# Substitutions in a minibinder against a bacterial integrase domain

The starting design is a 79-residue minibinder with two short strands and three helices. It lies against a sequence from a bacterial integrase catalytic domain-containing protein.

Target: MERKFIQIAPNLIRVPDTAELTYGRNNKVRLHVVLDLYGRYVLSYHISPTETAEAAIEAFKRASKQAGTFAPLIHTDRGAAYTSKDFNNYLTSNNSKHSLSLRPALRLITQ

Starting design: SREYNFGGKEYPAEEFIELLGGREAVESFIEAVEEYIEELEEEIEELEEEDDEENEIEIIILRRKIALTKMILEHLKAA

The predicted pose of the binder on its target:
């Protein structure tokens, strides 16, 4: 399949991001965010000392609560949290499909 | 009465500040977030210099991350 521009709408595709931030002398936290690919708005964020499946799931739960709906497509990298059984069971329970990123190109098919 | 997320729970600003380690720690955290935004902006510039059609989706995602992180930064500064 050729790479194509995504025809997107709000609440169609959600993308998580986890940033490791170091502050002070040796404090490390993870900033977990879930963004809507369509717009510039934030769906949710979550600050945690860990990068676990539970933290990733929490970020998505908060995004769905704020948006009032689940998204049919969740696009992630292949990080351990997103390939875990717990995370994928959560997506299945919401009837969400899991799209995994390929480096260096993102290949999404929407419509 | 703004609330701040830590560990999956919401806290009022004063408790959130204590969780991070005090006001100086919060200011250091804000600076770390600002540096993260700068790193994302630099990554976009590098991808744009490549002028590679394959980078368009990554650039869109990076722009969304920056917008999101800037909103979070403004929220943190209000604590």
């Amino acid at each position: 399949m050729e790479r194509k521009f995504i025809q997107i709408a709000p609440n169609l595709i959600r993308v998580p991001d986890t940033a490791e931030l170091t502050y002070g002398r040796n404090n490390k936290v993870r900033l977990h965010v879930v963004l809507d690919l369509y717009g510039r708005y934030v769906l949710s964020y979550h600050i945690s000392p860990t990068e676990t499946a539970e933290a990733a799931i929490e970020a998505f739960k908060r995004a769905s609560k704020q948006a009032g709906t689940f998204a049919p497509l969740i696009h992630t990298d292949r990080g351990a949290a997103y390939t875990s059984k717990d995370f994928n069971n959560y997506l299945t329970s919401n009837n969400s499909k899991h799209s995994l990123s390929l480096r260096p190109a993102l290949r999404l098919i929407t419509q | 009465s703004r609330e701040y997320n830590f560990g999956g729970k919401e806290y009022p600003a004063e408790e959130f500040i204590e969780l991070l380690g005090g006001r100086e720690a919060v200011e250091s955290f804000i600076e770390a977030v600002e540096e993260y935004i700068e790193e994302l902006e630099e990554e976009i510039e590098e991808l744009e210099e490549e002028d590679d059609e394959e980078n368009e989706i990554e650039i869109i995602i990076l722009r969304r991350k920056i917008a999101l992180t800037k909103m979070i930064l403004e929220h943190l500064k209000a604590a």

Every structure and binding effect described here is a computational prediction, not a measurement.

The binder's strands and their connecting loop sit beside target H46, I47 and P49, and binder E10 forms a salt bridge with target R62. Helices 1 and 2 meet around target Y23. Helix 3 follows a hydrophobic stretch formed by target L31, V33, L35, V42 and Y45, while binder Y36 and K65 share target D17 as a polar partner.

Each design is made from, and compared with, the best so far, called the parent. Substituted positions always belong to the binder.

## L to I at position 20, A to I at position 32

In which direction do these substitutions push predicted binding?

Sharply downward, and the parent stays. In the parent, L20 lies against target Y23 and hydrogen bonds to it through the backbone, while A32 grazes target L21, T22 and Y23. The new design cannot be placed reliably. Isoleucine may crowd the space at position 32, but either substitution could be responsible.

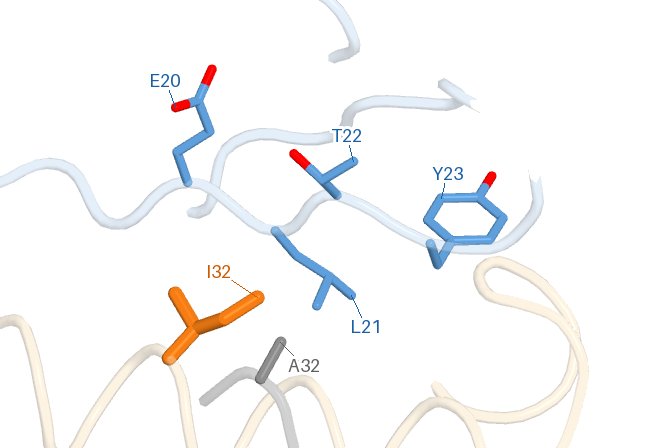
A to I at position 32, with the old side chain gray, the new one orange, and target E20, L21, T22 and Y23 blue. Only one of the repeated predictions is pictured each time, with dashes for its possible hydrogen bonds; the description keeps to bonds found in a majority of the models.

## F to L at position 29, L to A at position 68

What is the expected effect of this pair on complex formation?

Complex formation is predicted to be favored, and this design becomes the parent. L29 keeps target Y23 and V29 but gives up L21 and I47. A68 keeps target V33 and V42 but loses L35. A few contacts elsewhere also disappear, so the contacts do not explain the gain. Smaller side chains may let the helices settle more comfortably.

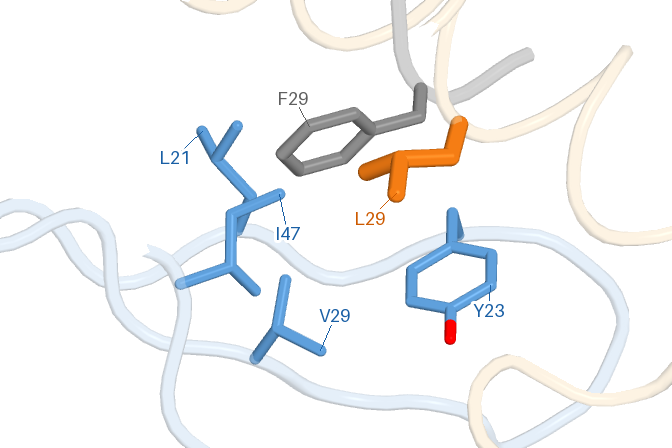
F to L at position 29, beside target L21, Y23, V29 and I47.

## R to K at position 64, A to V at position 68

Is it true that these substitutions would impair recognition of the target?

No, predicted recognition stays about steady, and the parent is kept. R64 hydrogen bonds to the backbone of target D36 and L37, whereas K64 bonds to that of D36 and G39. Lysine plausibly serves as another long, positive donor. V68 meets target V33 and V42, just as alanine does.

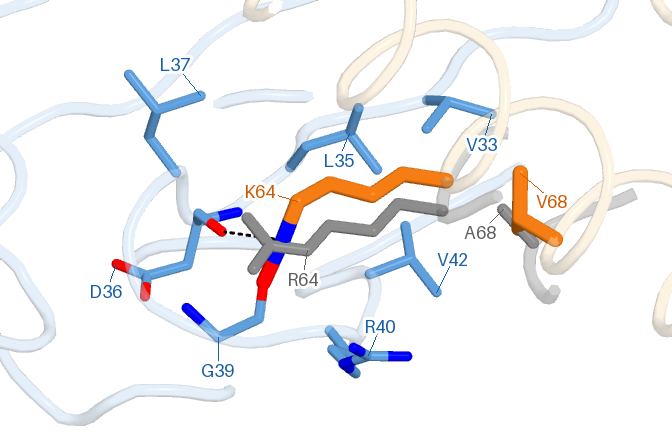
R to K at position 64 and A to V at position 68, with target V33, L35, D36, L37, G39 and V42.

## N to W at position 5, R to N at position 64

Would this pair strengthen the binder's grip?

No, computed binding stays roughly where it was, and neither substitution is carried forward. W5, on the first strand, adds target E58 to the existing contacts with H46 and R62. The shorter N64 still touches target L35 and R40 but loses arginine's hydrogen bonds to the target backbone. The two effects may cancel, or both may be small.

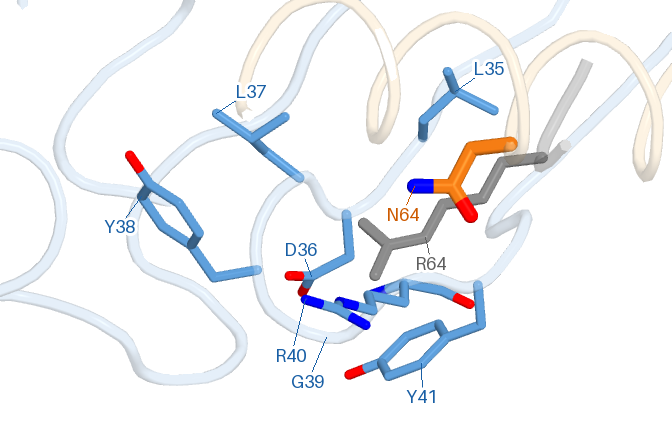
R to N at position 64, beside the target segment from L35 to Y41.

## L to W at position 20, I to K at position 72

How does binding shift, if at all, in this design?

It is predicted to shift far downward, so the parent stands. The parent's I72 sits among target L31, Y45 and I47, where burying a lysine charge would probably be costly. Tryptophan may also be too bulky for leucine's place by target Y23. Without a dependable model of the new complex, both ideas remain inferences.

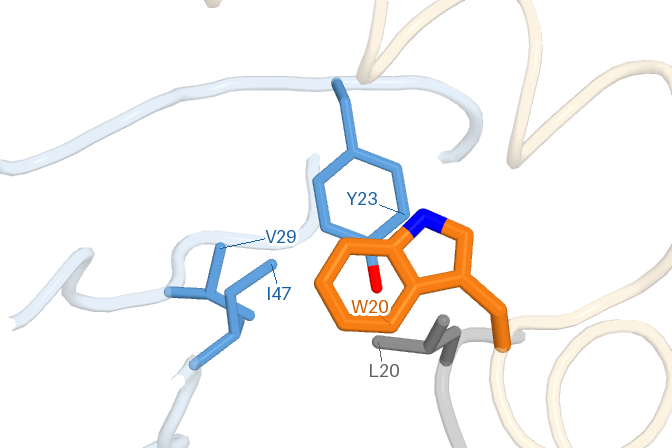
L to W at position 20, near target Y23, V29 and I47.

## L to W at position 20, K to P at position 65

Which way do these substitutions move modelled binding?

Steeply downward, and both are dropped. The new complex has no trustworthy arrangement. Proline cannot replace the salt bridge from K65 to target D17, and it tends to disrupt helices. W20 has now appeared in two poor designs, but each also carries another plausible cause.

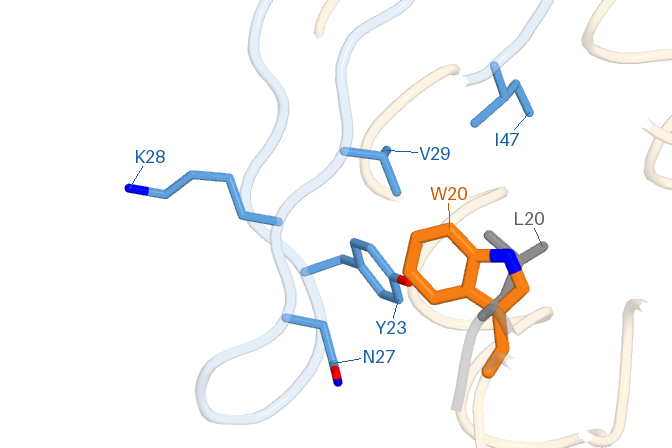
L to W at position 20, laid onto the parent's pose, with target Y23, N27, K28, V29 and I47.

## E to R at position 46, I to A at position 72

What should happen to complex formation with this pair?

It is predicted to be favored, making this the new parent. Position 46, on helix 2, has no lasting target contact before or after. A72 retains target Y45 but releases L31 and I47. Meanwhile, binder L76 gains target Y45, binder L20 rests against target Y23 again, and binder N5 hydrogen bonds to target H46. Alanine may let its neighbors approach more closely, though the charge reversal could also contribute.

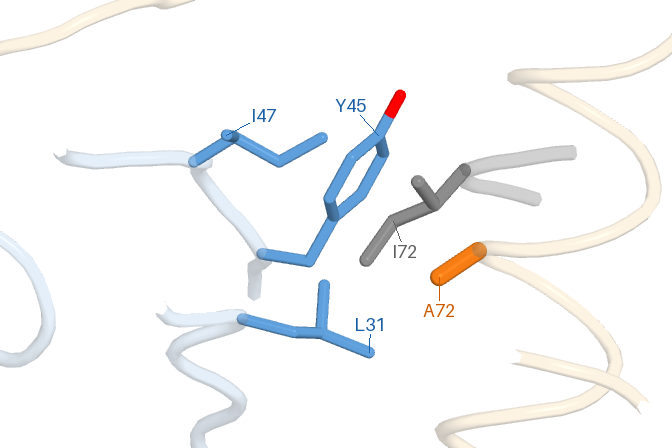
I to A at position 72, facing target L31, Y45 and I47.

## E to K at position 10, M to L at position 71

These substitutions would impair recognition: true or false?

True, recognition is predicted to suffer, and the parent remains. K10 loses the salt bridge to target R62, as expected when a negative charge turns positive. Position 71 moves from target V42 to L43 and Y45, and the whole binder shifts, with A68 also leaving target V42. The lost charge pair is a likely cause, but it is not tested alone.

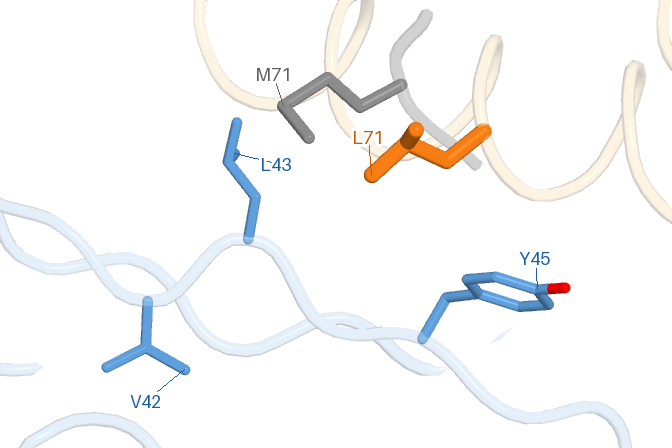
M to L at position 71, with target V42, L43 and Y45.

## L to F at position 20, M to R at position 71

Would these substitutions tighten the binder's hold?

No, predicted binding is about the same, and the parent is retained. F20 stays against target Y23, although the backbone hydrogen bond goes. R71 keeps methionine's contact with target V42, perhaps through the nonpolar stem of its side chain. Position 20 can evidently accommodate a single aromatic ring.

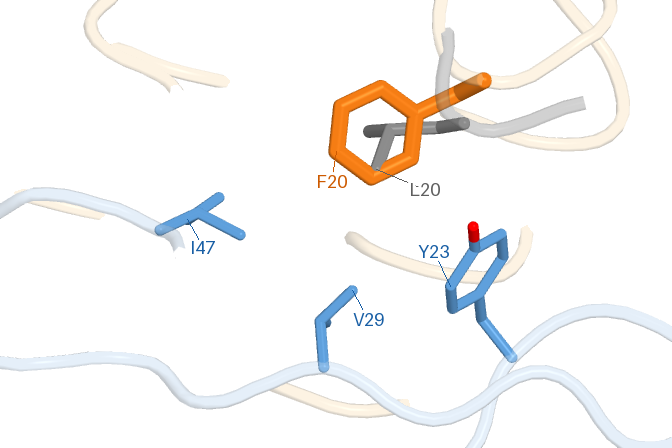
L to F at position 20, near target Y23, V29 and I47.

## S to D at position 28, A to V at position 68

Does binding shift with this pair, and if so, how?

No appreciable shift is predicted, so neither is adopted. D28 stays by target Y23 and G24 but loses serine's hydrogen bond to the G24 backbone. V68 reaches target V33 and L35 as well as V42, while binder L20 and L76 lose some contact. Filling more space at position 68 again brings no evident benefit.

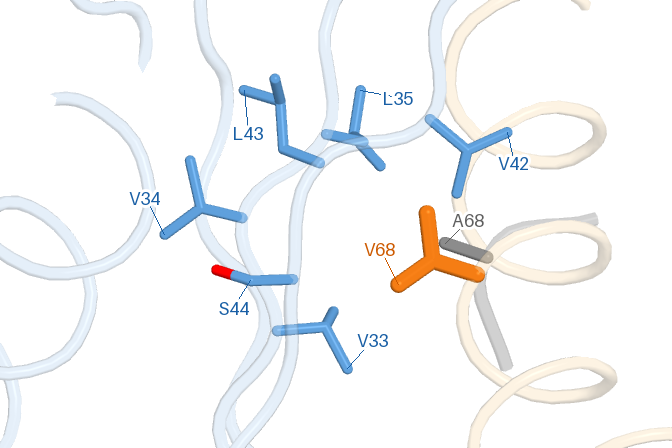
A to V at position 68, with target residues including V33, L35 and V42.

## I to L at position 60, L to E at position 62

In which direction do these substitutions send computed binding?

Upward, and this design takes over as parent. On helix 3, I60 only brushes target L37, whereas L60 settles against it, suggesting that leucine's shape reaches this loop better. E62 gives up leucine's contact with target L106 and finds no regular partner. Glutamate may suit an exposed site, so the credit cannot be assigned to one substitution.

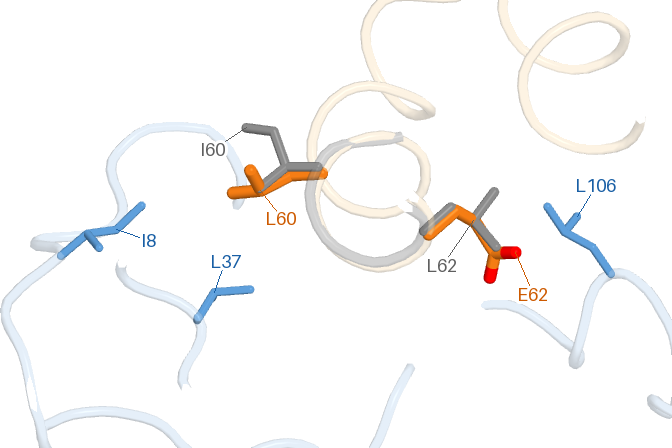
I to L at position 60 and L to E at position 62, with target I8, L37 and L106.

## Y to F at position 36, I to Y at position 57

How is complex formation expected to respond to this pair?

It is predicted to be disfavored, and the parent stays. F36 keeps target A19 and L21 but lacks the hydroxyl that hydrogen bonds to target D17. Y57 trades target I6 for L37 and H75, and binder F16 loses target I47. The missing hydrogen bond is a plausible cost, as is the added bulk at position 57.

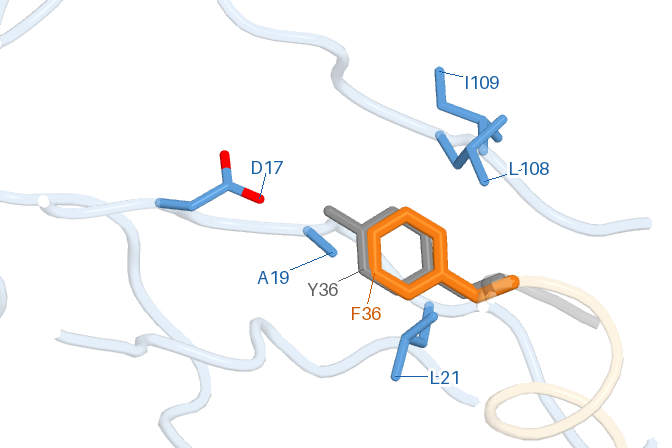
Y to F at position 36, with target D17, A19, L21, L108 and I109.

## E to F at position 39, E to D at position 54

Is it fair to say that this pair would impair recognition?

No, modelled recognition holds steady, and the parent is unchanged. E39 only skims target T110, and F39 finds no consistent contact. D54 gains a salt bridge to target R107 that glutamate lacks. Such pairs often add little where water competes for the charges, which may be the case here.

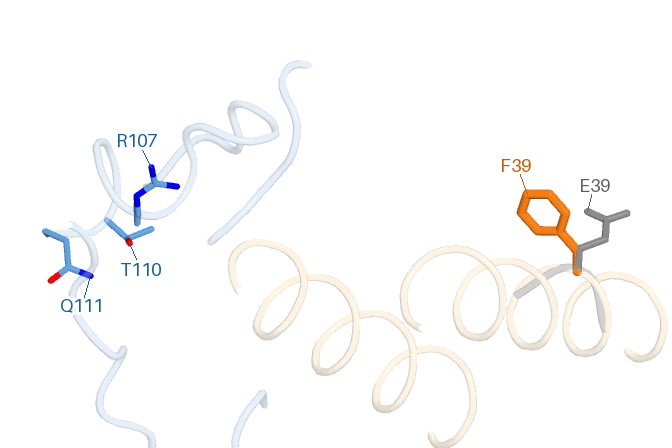
E to F at position 39, near target R107, T110 and Q111.

## L to M at position 20, E to W at position 54

Would this design grip the target more firmly?

No, the predicted grip is much the same, and the parent is kept. Flexible, hydrophobic M20 reproduces both leucine's contact and its backbone hydrogen bond with target Y23. W54 reaches target R3, where glutamate has no partner, but again a new contact at this position comes without a clear gain.

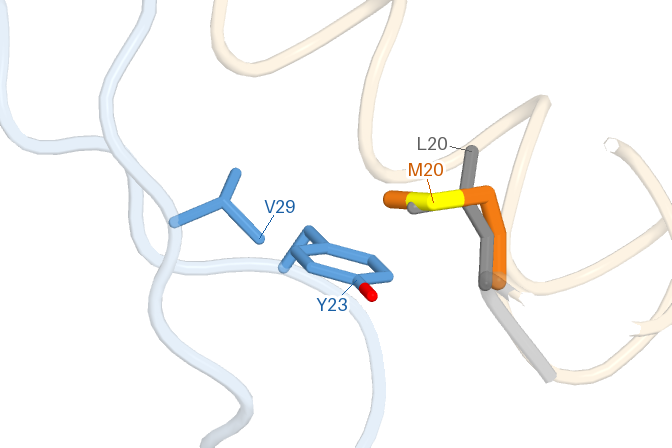
L to M at position 20, beside target Y23 and V29.

## L to F at position 29, R to A at position 64

What shift in binding, if any, follows from these substitutions?

A large downward shift is predicted, and both are discarded. A64 retains only target L35, losing contact with L37, Y38 and G39 and the hydrogen bonds to that loop's backbone. F29 adds target V29 and I47. Since the earlier N64 design also lacks those bonds yet holds level, their loss is probably not the whole story. Alanine's small size, crowding by phenylalanine, or both may matter.

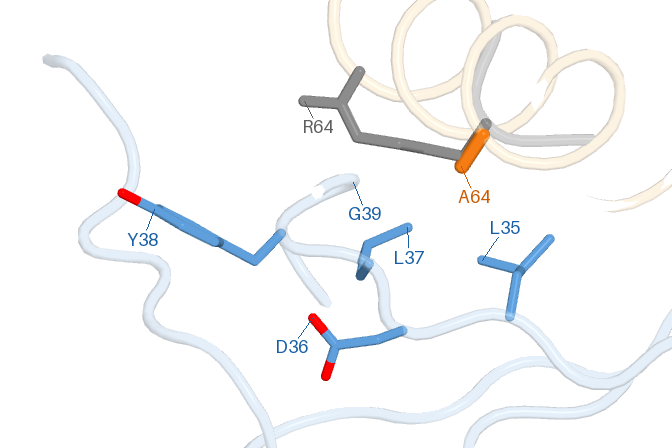
R to A at position 64, beside target L35, D36, L37, Y38 and G39.

## G to R at position 8, F to Y at position 16

Which way does this pair push predicted binding?

Far downward, leaving the parent in place. G8 has only glancing contact with target E58, and R8 does little more with target E54 and E58. Y16 largely loses phenylalanine's contact with target I47, and binder N5 loses its backbone hydrogen bond to the same residue. The turn may need glycine's flexibility, or the added hydroxyl may sit poorly in hydrophobic surroundings.

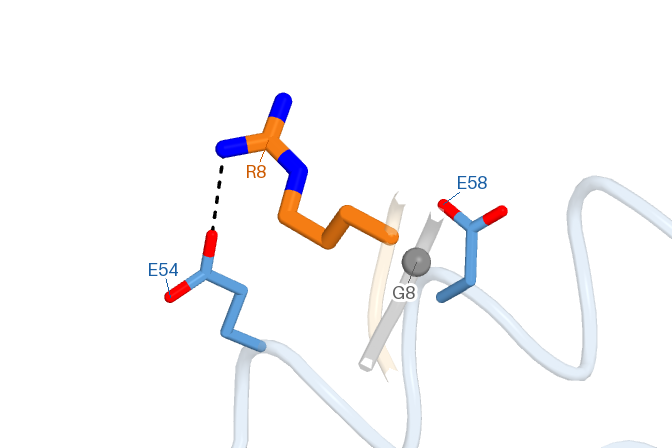
G to R at position 8, near target E54 and E58.

## A to V at position 72, H to L at position 75

Is it true that recognition would be impaired by these substitutions?

Yes, it is predicted to be impaired, and neither is kept. L75 still touches target Y45 but cannot make histidine's hydrogen bond to it. V72 adds target L31, while binder N5 moves its backbone hydrogen bond from target I47 to Y45. The lost histidine bond, the extra bulk, or both may unsettle the fit.

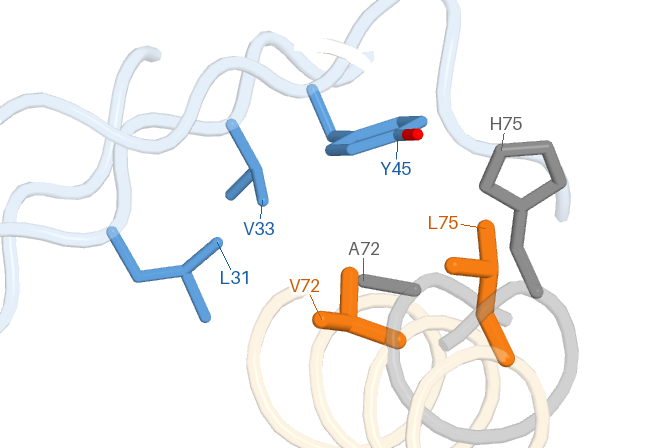
A to V at position 72 and H to L at position 75, with target L31, V33 and Y45.

## The resulting design

The best design overall is: SREYNFGGKEYPAEEFIELLGGREAVESLIEAVEEYIEELEEEIERLEEEDDEENEIEILIERRKIAATKMALEHLKAA

It is predicted to bind far better than the start, with a confidently modelled interface. It carries F to L at position 29, E to R at position 46, I to L at position 60, L to E at position 62, L to A at position 68 and I to A at position 72.

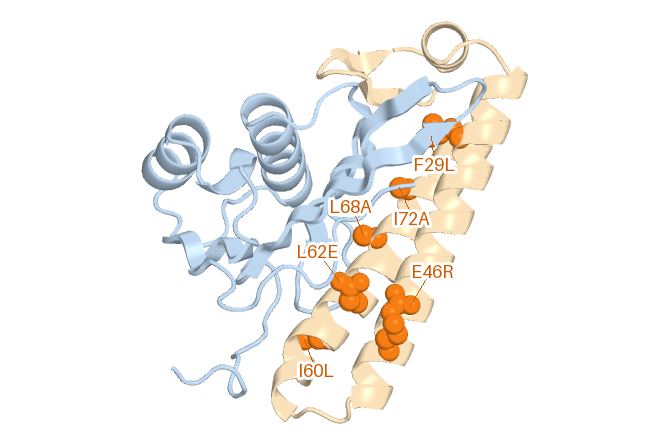
The whole final complex, with the target pale blue, the binder pale orange, and side chains that differ from the start as orange spheres.

## What does this target want from a binder?

The predictions favor modest hydrophobic side chains over the most contact possible: leucine at position 29 against target L21 and Y23, leucine at 60 against target L37, and alanines at 68 and 72 facing target V33, V42 and Y45. Valine is tolerated at 68, as are methionine and phenylalanine at 20.

Around this center, they favor keeping the polar partners: binder E10 with target R62, binder Y36 and K65 with target D17, and binder H75 with target Y45. Arginine at 64 bonds to the target loop at L37 and Y38, though designs with lysine or asparagine fare similarly. The binder's first strand and F16 should stay close to target I47.

Because the substitutions come in pairs, the cautions are inferences. The predictions argue against removing those polar partners, placing a charge at 72 or a proline at 65, shrinking 64 to alanine, adding bulk at 29 or 32, putting tryptophan or isoleucine at 20, and disturbing binder G8 and F16.